# Editing a nanobody against an acidic site on a DUF6894 protein

This site on a DUF6894 family protein from Aureimonas sp. SK2 poses a problem of mixed chemistry. Glutamates and aspartates line its helical and loop surfaces, interspersed with nonpolar side chains. A binder has to cover the nonpolar patches while leaving the neighbouring carboxylates either hydrated or paired with polar partners.

Target sequence: MPRFFFHLFDGSEVVSDPEGMELAGLCEAKTEARADCRGFAVEELRSGRPFPIWSAVEICDGDGRVVHREWCRSLIPMTPIDHLRDPVAAEDAQRQAARGSRPGAGS

Starting binder, a nanobody (VHH) of 117 residues: EVQLVESGGGLVQTGGSLRLSCTASGSIVVFRRMGWYRQVPGTQYELVAGISLTGRIKYEDSVKGRFTISRDNAKNTLYLQMNSLKPEDTGMYYCAGRRIGFEDKSWGQGTQVTVSS

This is the structural model for those sequences.
Amino acid sequence: MPRFFFHLFDGSEVVSDPEGMELAGLCEAKTEARADCRGFAVEELRSGRPFPIWSAVEICDGDGRVVHREWCRSLIPMTPIDHLRDPVAAEDAQRQAARGSRPGAGS
Amino acid sequence: EVQLVESGGGLVQTGGSLRLSCTASGSIVVFRRMGWYRQVPGTQYELVAGISLTGRIKYEDSVKGRFTISRDNAKNTLYLQMNSLKPEDTGMYYCAGRRIGFEDKSWGQGTQVTVSS
Repeated sequence: MPRFFFHLFDGSEVVSDPEGMELAGLCEAKTEARADCRGFAVEELRSGRPFPIWSAVEICDGDGRVVHREWCRSLIPMTPIDHLRDPVAAEDAQRQAARGSRPGAGS
Repeated sequence: EVQLVESGGGLVQTGGSLRLSCTASGSIVVFRRMGWYRQVPGTQYELVAGISLTGRIKYEDSVKGRFTISRDNAKNTLYLQMNSLKPEDTGMYYCAGRRIGFEDKSWGQGTQVTVSS
């Protein structure tokens, strides 16, 4: 079975998963990455930190290629307009409308 | 940081059973994979049983069918049910896991399992 690696992009840096998991395919890997995002988000909130909107789990194959990014914000079934209500985020989003995302502060 | 504390070890006769528990000081859902490891004196740690956050399980061949790993996320506890114990199962058993976003494993202090003939 192919091996997939689940690295964490914390908004600025990537923290490696040195072990990975042997999974039947990318579909199963996406399921694992979504669970990882959920676990990370839960811990950020329990620790008094903001929801990790700028974080993602990067799925890499055995050749080290990123084959998928599972953004933590995808756990929230919200419309894009919700993040525009933050005055700072709304201003930043307008300046960066072509890019769609901004690295957050890791903590 | 999350601390892991094992319990449930002890002395048992061949064919007996023990249930190990590993309680985390925080939420265990931050561990993408947790496991039970054992060390026989003078050897490296070996994985006995592992479980992922989604419930995917792996056992060492020598314990397959005899040991059962499980997790209770609500109690932040990892379990290892050990049945049909053999003297070769004797060793120090550790709970360990790697949190998402951390490269190093978090280890418990270990609990001794001794199986007499």

Every structure, gain, loss and tie described here is computed rather than measured. Residues are numbered sequentially along each chain, not by an antibody scheme. Each design applies an edit to the best binder so far, called the incumbent, and the edits fall in its binding loops, CDR1, CDR2 and CDR3.

## G101P

Gly101 in the binder's CDR3 only grazes target Leu8 and Val15. For binding to the target, G101P is predicted to be detrimental, and the starting design remains the incumbent. The variant cannot be placed reliably on the target, so its contacts are unknown. Proline restricts the backbone and may prevent a loop shape that glycine allows.

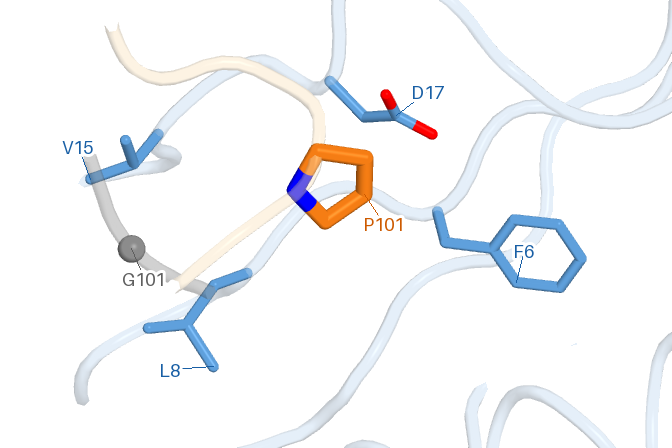
G101P laid onto the incumbent's pose, with the old residue in gray, the new one in orange, and target Phe6, Leu8, Val15 and Asp17 in blue. These views use one predicted model apiece and draw its polar contacts as dashes; the text counts only contacts that most of the models share.

## V30R

The binder is altered by V30R in CDR1, where Val30 rests against target Glu43. Its modelled grip stays as it was, and valine is retained. Arg30 lies against target Phe40 and Glu43 but forms no salt bridge, which may be why the added positive charge brings no advantage.

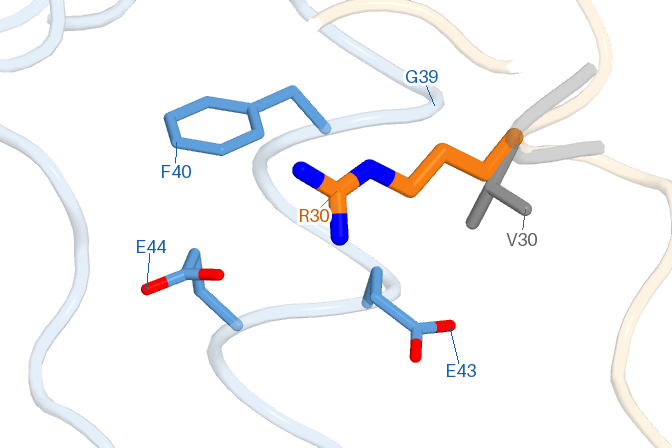
V30R with target Gly39, Phe40, Glu43 and Glu44.

## G26Y

Gly26 in CDR1 has no persistent contact with the target. The G26Y variant is predicted to perform on par with the incumbent and is set aside. Tyr26 reaches target Arg46, a plausible partner for an aromatic ring, but this contact is perhaps too peripheral to matter.

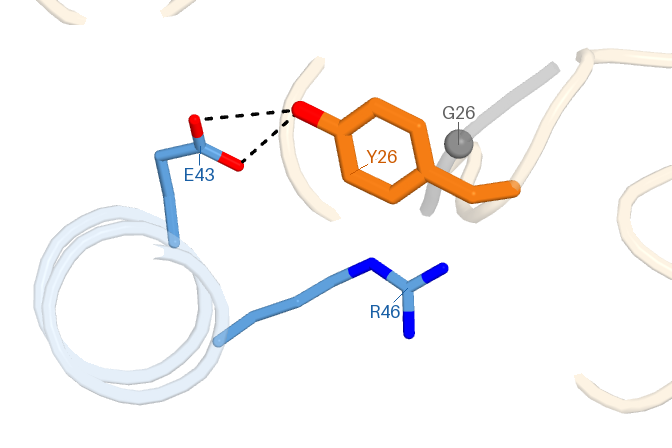
G26Y with target Glu43 and Arg46.

## I100L

Ile100 in CDR3 sits against target Leu8, Asp36 and Phe40. The sequence containing I100L is expected to bind about as tightly as the incumbent, so isoleucine stays. Leu100 keeps those partners and adds target Val57. This largely nonpolar patch appears to accept either branching pattern in a hydrocarbon side chain of this size.

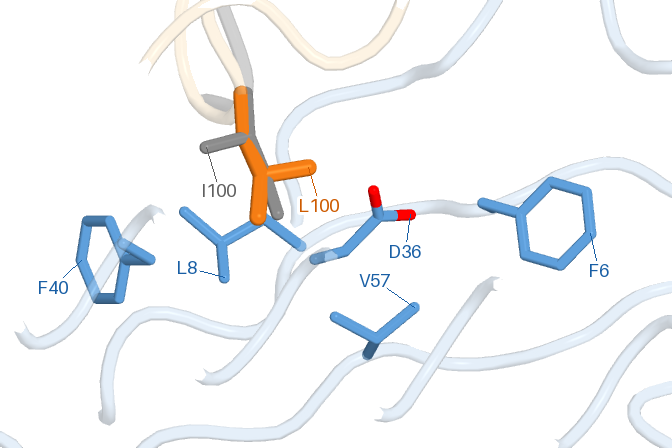
I100L with target Phe6, Leu8, Asp36, Phe40 and Val57.

## G26M

This edit puts a flexible, nonpolar side chain at binder Gly26, which lacks a steady partner. Benchmarked against the incumbent, the G26M variant ranks about equally for predicted binding and is not adopted. Met26 merely brushes target Glu43 and Arg46. Together with the tyrosine result, this suggests that position 26 has room for bulk but little use for it.

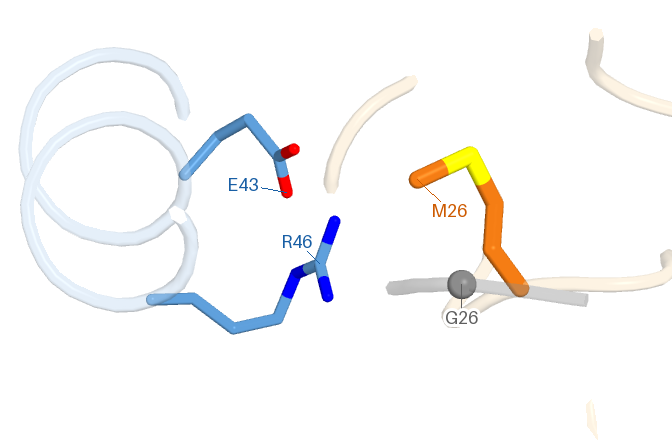
G26M with target Glu43 and Arg46.

## L53Y

Leu53 in CDR2 covers Ala35 on the target helix. With L53Y on the binder, computed binding is flat against the incumbent, and leucine is kept. Tyr53 spans target Ala35 and Gly39. These small residues probably leave space for the ring without offering a pocket deep enough to reward it.

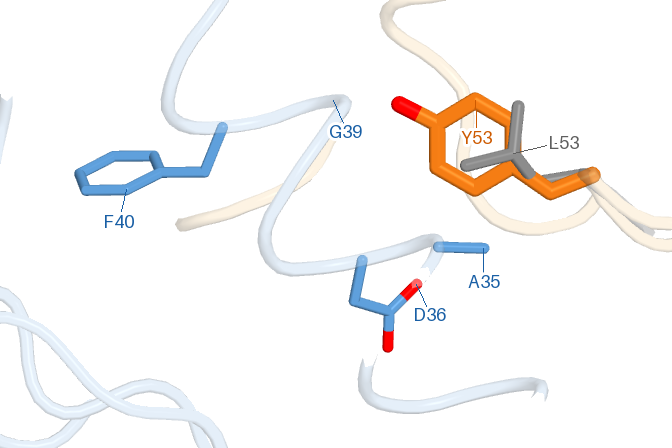
L53Y with target Ala35, Asp36, Gly39 and Phe40.

## I28N

Ile28 in CDR1 is a nonpolar residue with no lasting target contact. For binding, I28N is predicted to be beneficial, and this design becomes the incumbent. Asn28 settles against target Glu43 and makes a backbone hydrogen bond to it, while binder Val30 gains contact with target Gly39. Because the bond involves backbone and a neighbour also changes its contacts, the gain may come from better seating of CDR1 as much as from the amide side chain.

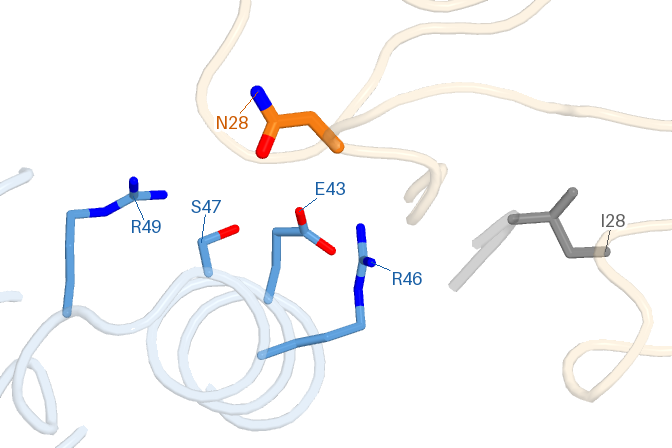
I28N, with the previous binder laid onto the new pose, beside target Glu43, Arg46, Ser47 and Arg49.

## I100E

In the new incumbent, Ile100 lies against target Asp36, Gly39 and Phe40. The binder is altered by I100E, and its predicted grip is greatly loosened, so the edit is discarded. No dependable pose emerges for the variant. A likely cause is that glutamate must shed water to occupy a largely nonpolar patch, where it would also face the negative charge of target Asp36. Leucine, which is tolerated here, pays neither cost.

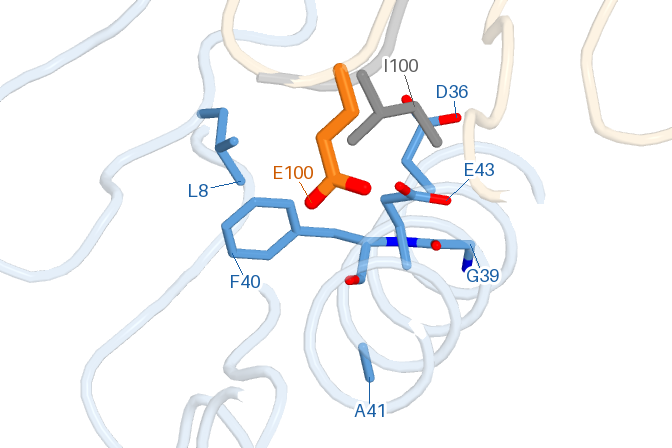
I100E laid onto the incumbent's pose, with target Leu8, Asp36, Gly39, Phe40, Ala41 and Glu43.

## V30S

Binder Val30 now contacts target Gly39. In the predictions, the V30S variant performs on par with the incumbent and is not carried forward. Ser30 trades that contact for a hydrogen bond to target Glu43, and binder Arg32 gains a salt bridge to target Asp17. The new polar bonds may only repay the lost packing and hydration. Since arginine is also tolerated, position 30 seems undemanding.

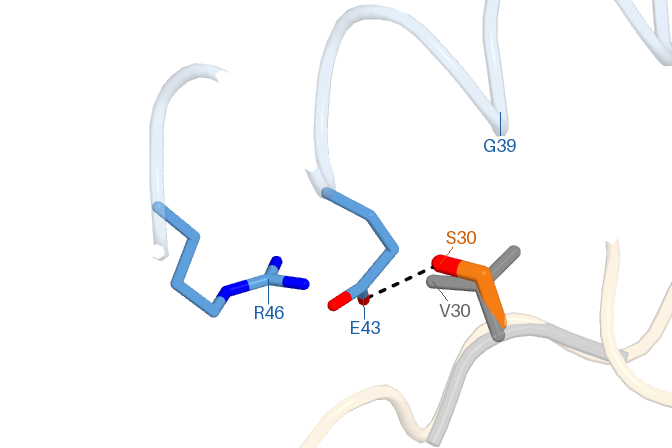
V30S with target Gly39, Glu43 and Arg46.

## V29W

Val29 in CDR1 makes only glancing contact with target Glu43. The sequence containing V29W binds with essentially unchanged tightness in the model, and the incumbent stands. Trp29 skims target Glu43 and Arg46. Binder Asn28 loses its packing and backbone hydrogen bond with Glu43, while binder Val30 gains a backbone hydrogen bond to that residue. The loop apparently accommodates the large ring by exchanging one attachment for another.

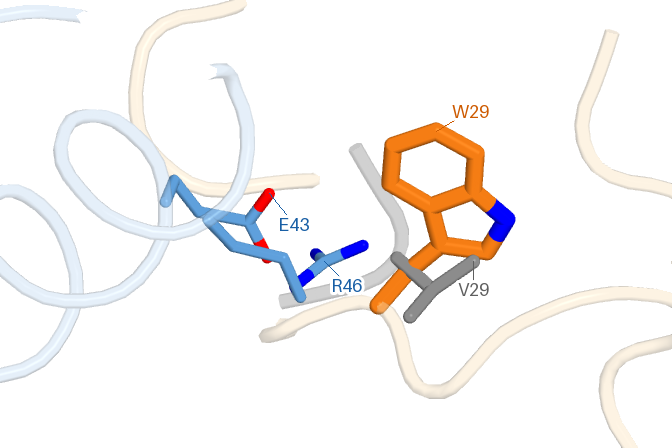
V29W with target Glu43 and Arg46.

## S52H

Ser52 in CDR2 touches target Met21 and hydrogen-bonds to target Glu32. Compared with the incumbent, the S52H variant ranks about equally for computed binding, and serine remains. His52 keeps the Met21 contact but loses the hydrogen bond. Nearby, binder Arg33 gains contact with target Gly20, and binder Arg56 leaves Met21. These changes may roughly cancel.

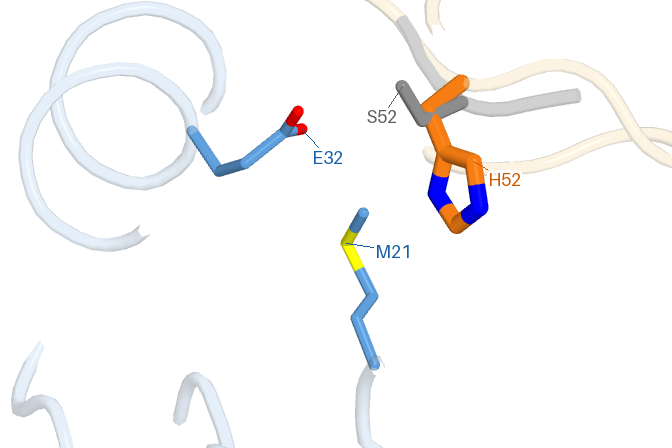
S52H with target Met21 and Glu32.

## V29L

This edit lengthens binder Val29, which lies just within reach of target Glu43. With V29L on the binder, predicted binding is up, and the design becomes the incumbent, carrying I28N with it. Leu29 still only grazes Glu43, so the contacts do not explain the gain. Leucine might support the shape of CDR1 better than the smaller valine or the much larger tryptophan.

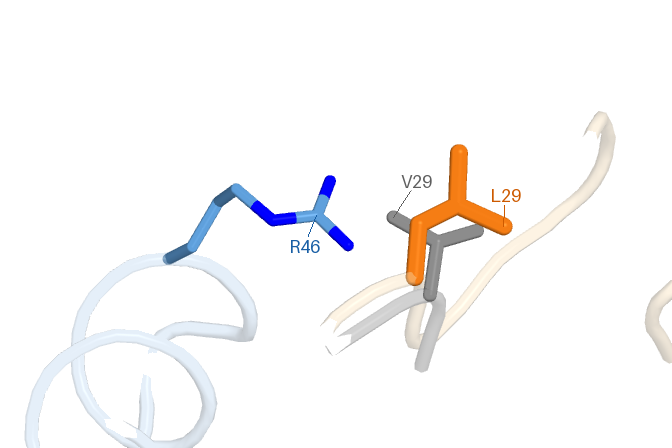
V29L with target Arg46.

## T54N

Thr54 in CDR2 rests on target Thr31 and Glu32 and hydrogen-bonds to the latter. For binding to the target, T54N is computed to be beneficial, and it joins I28N and V29L in the incumbent. Asn54 preserves the bond and packing with Glu32 and contacts target Ala35 in place of Thr31. Its longer side chain may fit the helix better while still donating a hydrogen bond to the carboxylate.

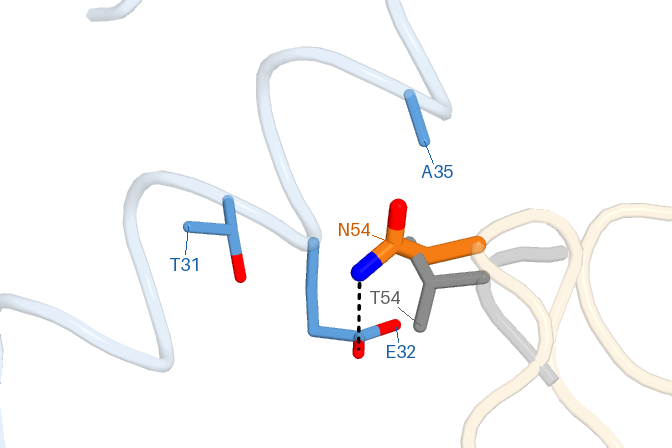
T54N with target Thr31, Glu32 and Ala35.

## S27N

Ser27 in CDR1 touches target Arg46 in the starting design but has no stable partner in the incumbent. When the binder is altered by S27N, its expected grip is kept as it was, and the edit is dropped. Asn27 likewise finds no steady contact, so the exchange of small polar residues probably has little bearing on the interface.

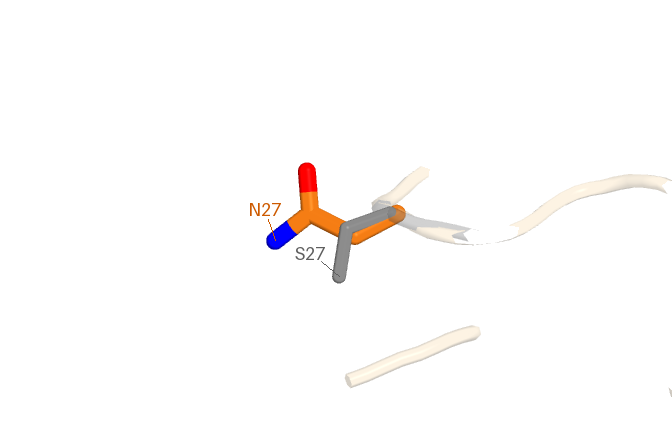
S27N, with no target residue near enough to be drawn.

## K105N

Lys105 in CDR3 forms a salt bridge with Glu19 in a target loop. The K105N variant is predicted to perform far worse than the incumbent, and lysine is retained. Asn105 holds no steady contact with the target, and the binder's pose shifts. A short, neutral amide cannot replace the ion pair, and the size of the loss suggests that this pair helps to position the whole binder.

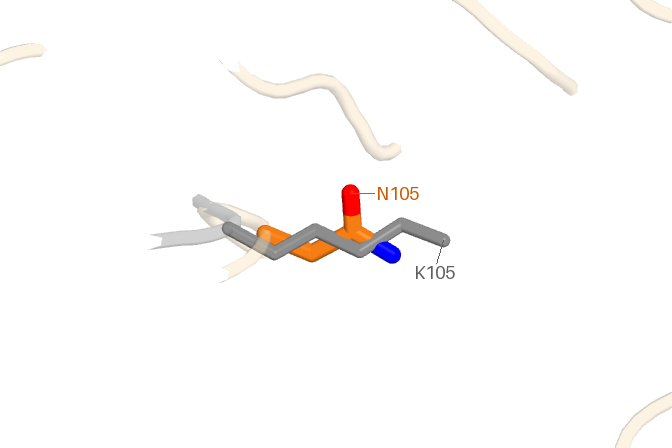
K105N, with the previous binder laid onto the new pose and no target residue close enough to show.

## K58Y

Lys58 in CDR2 makes marginal contact with target Glu22. The sequence containing K58Y is predicted to bind about as tightly as the incumbent, which is unchanged. Tyr58 has no persistent partner, although binder Ile100 gains contact with target Glu43. Unlike Lys105, this lysine has no salt bridge to lose, which probably explains why it can be replaced.

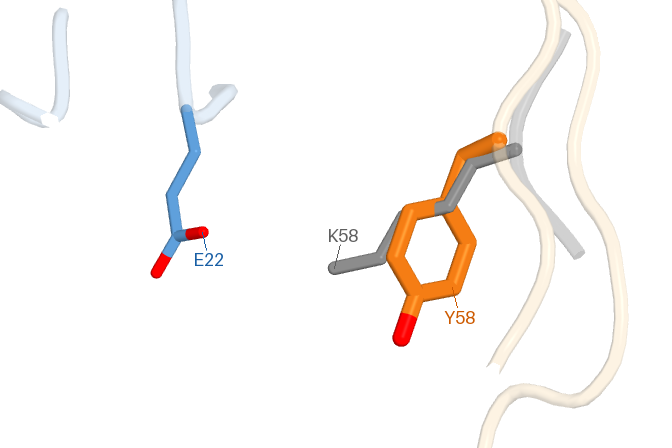
K58Y with target Glu22.

## The resulting design

The best design overall combines I28N, V29L and T54N. It ranks far above the starting nanobody for predicted binding, and its interface is modelled with confidence.

Final sequence: EVQLVESGGGLVQTGGSLRLSCTASGSNLVFRRMGWYRQVPGTQYELVAGISLNGRIKYEDSVKGRFTISRDNAKNTLYLQMNSLKPEDTGMYYCAGRRIGFEDKSWGQGTQVTVSS

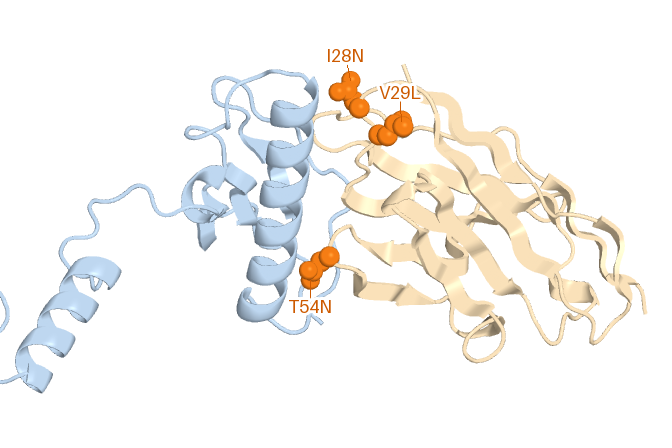
The whole final complex, with the target in pale blue, the binder in pale orange and the side chains changed by I28N, V29L and T54N as orange spheres.

## What this target wants from a binder

The predictions favor positive side chains that pair directly with the target's acids. In the final model, binder Lys105 and Arg98 form salt bridges with target Glu19. Binder Arg33, Arg56 and Arg32 pair with target Asp17, Glu32 and Asp36, respectively, and Arg32 also hydrogen-bonds to the backbone of target Phe6. Of these binder residues, only Lys105 is tested by an edit, so the case for the arginines rests on their modelled contacts.

Among these charges, the predictions favor an aliphatic side chain, isoleucine or leucine, at binder position 100 against target Asp36 and Phe40. In CDR2 they favor asparagine at position 54, bonded to target Glu32, with leucine or tyrosine at 53 covering target Ala35. In CDR1 they favor asparagine at 28, beside target Glu43, and leucine at 29, whose contribution may be indirect.

The edits to avoid are an acid at binder position 100, proline at 101 and loss of the Lys105 salt bridge. The substitutions tried at positions 26, 27, 30, 52, 53 and 58 leave predicted binding about level even where they add contacts, so an extra contact alone is weak grounds for keeping an edit.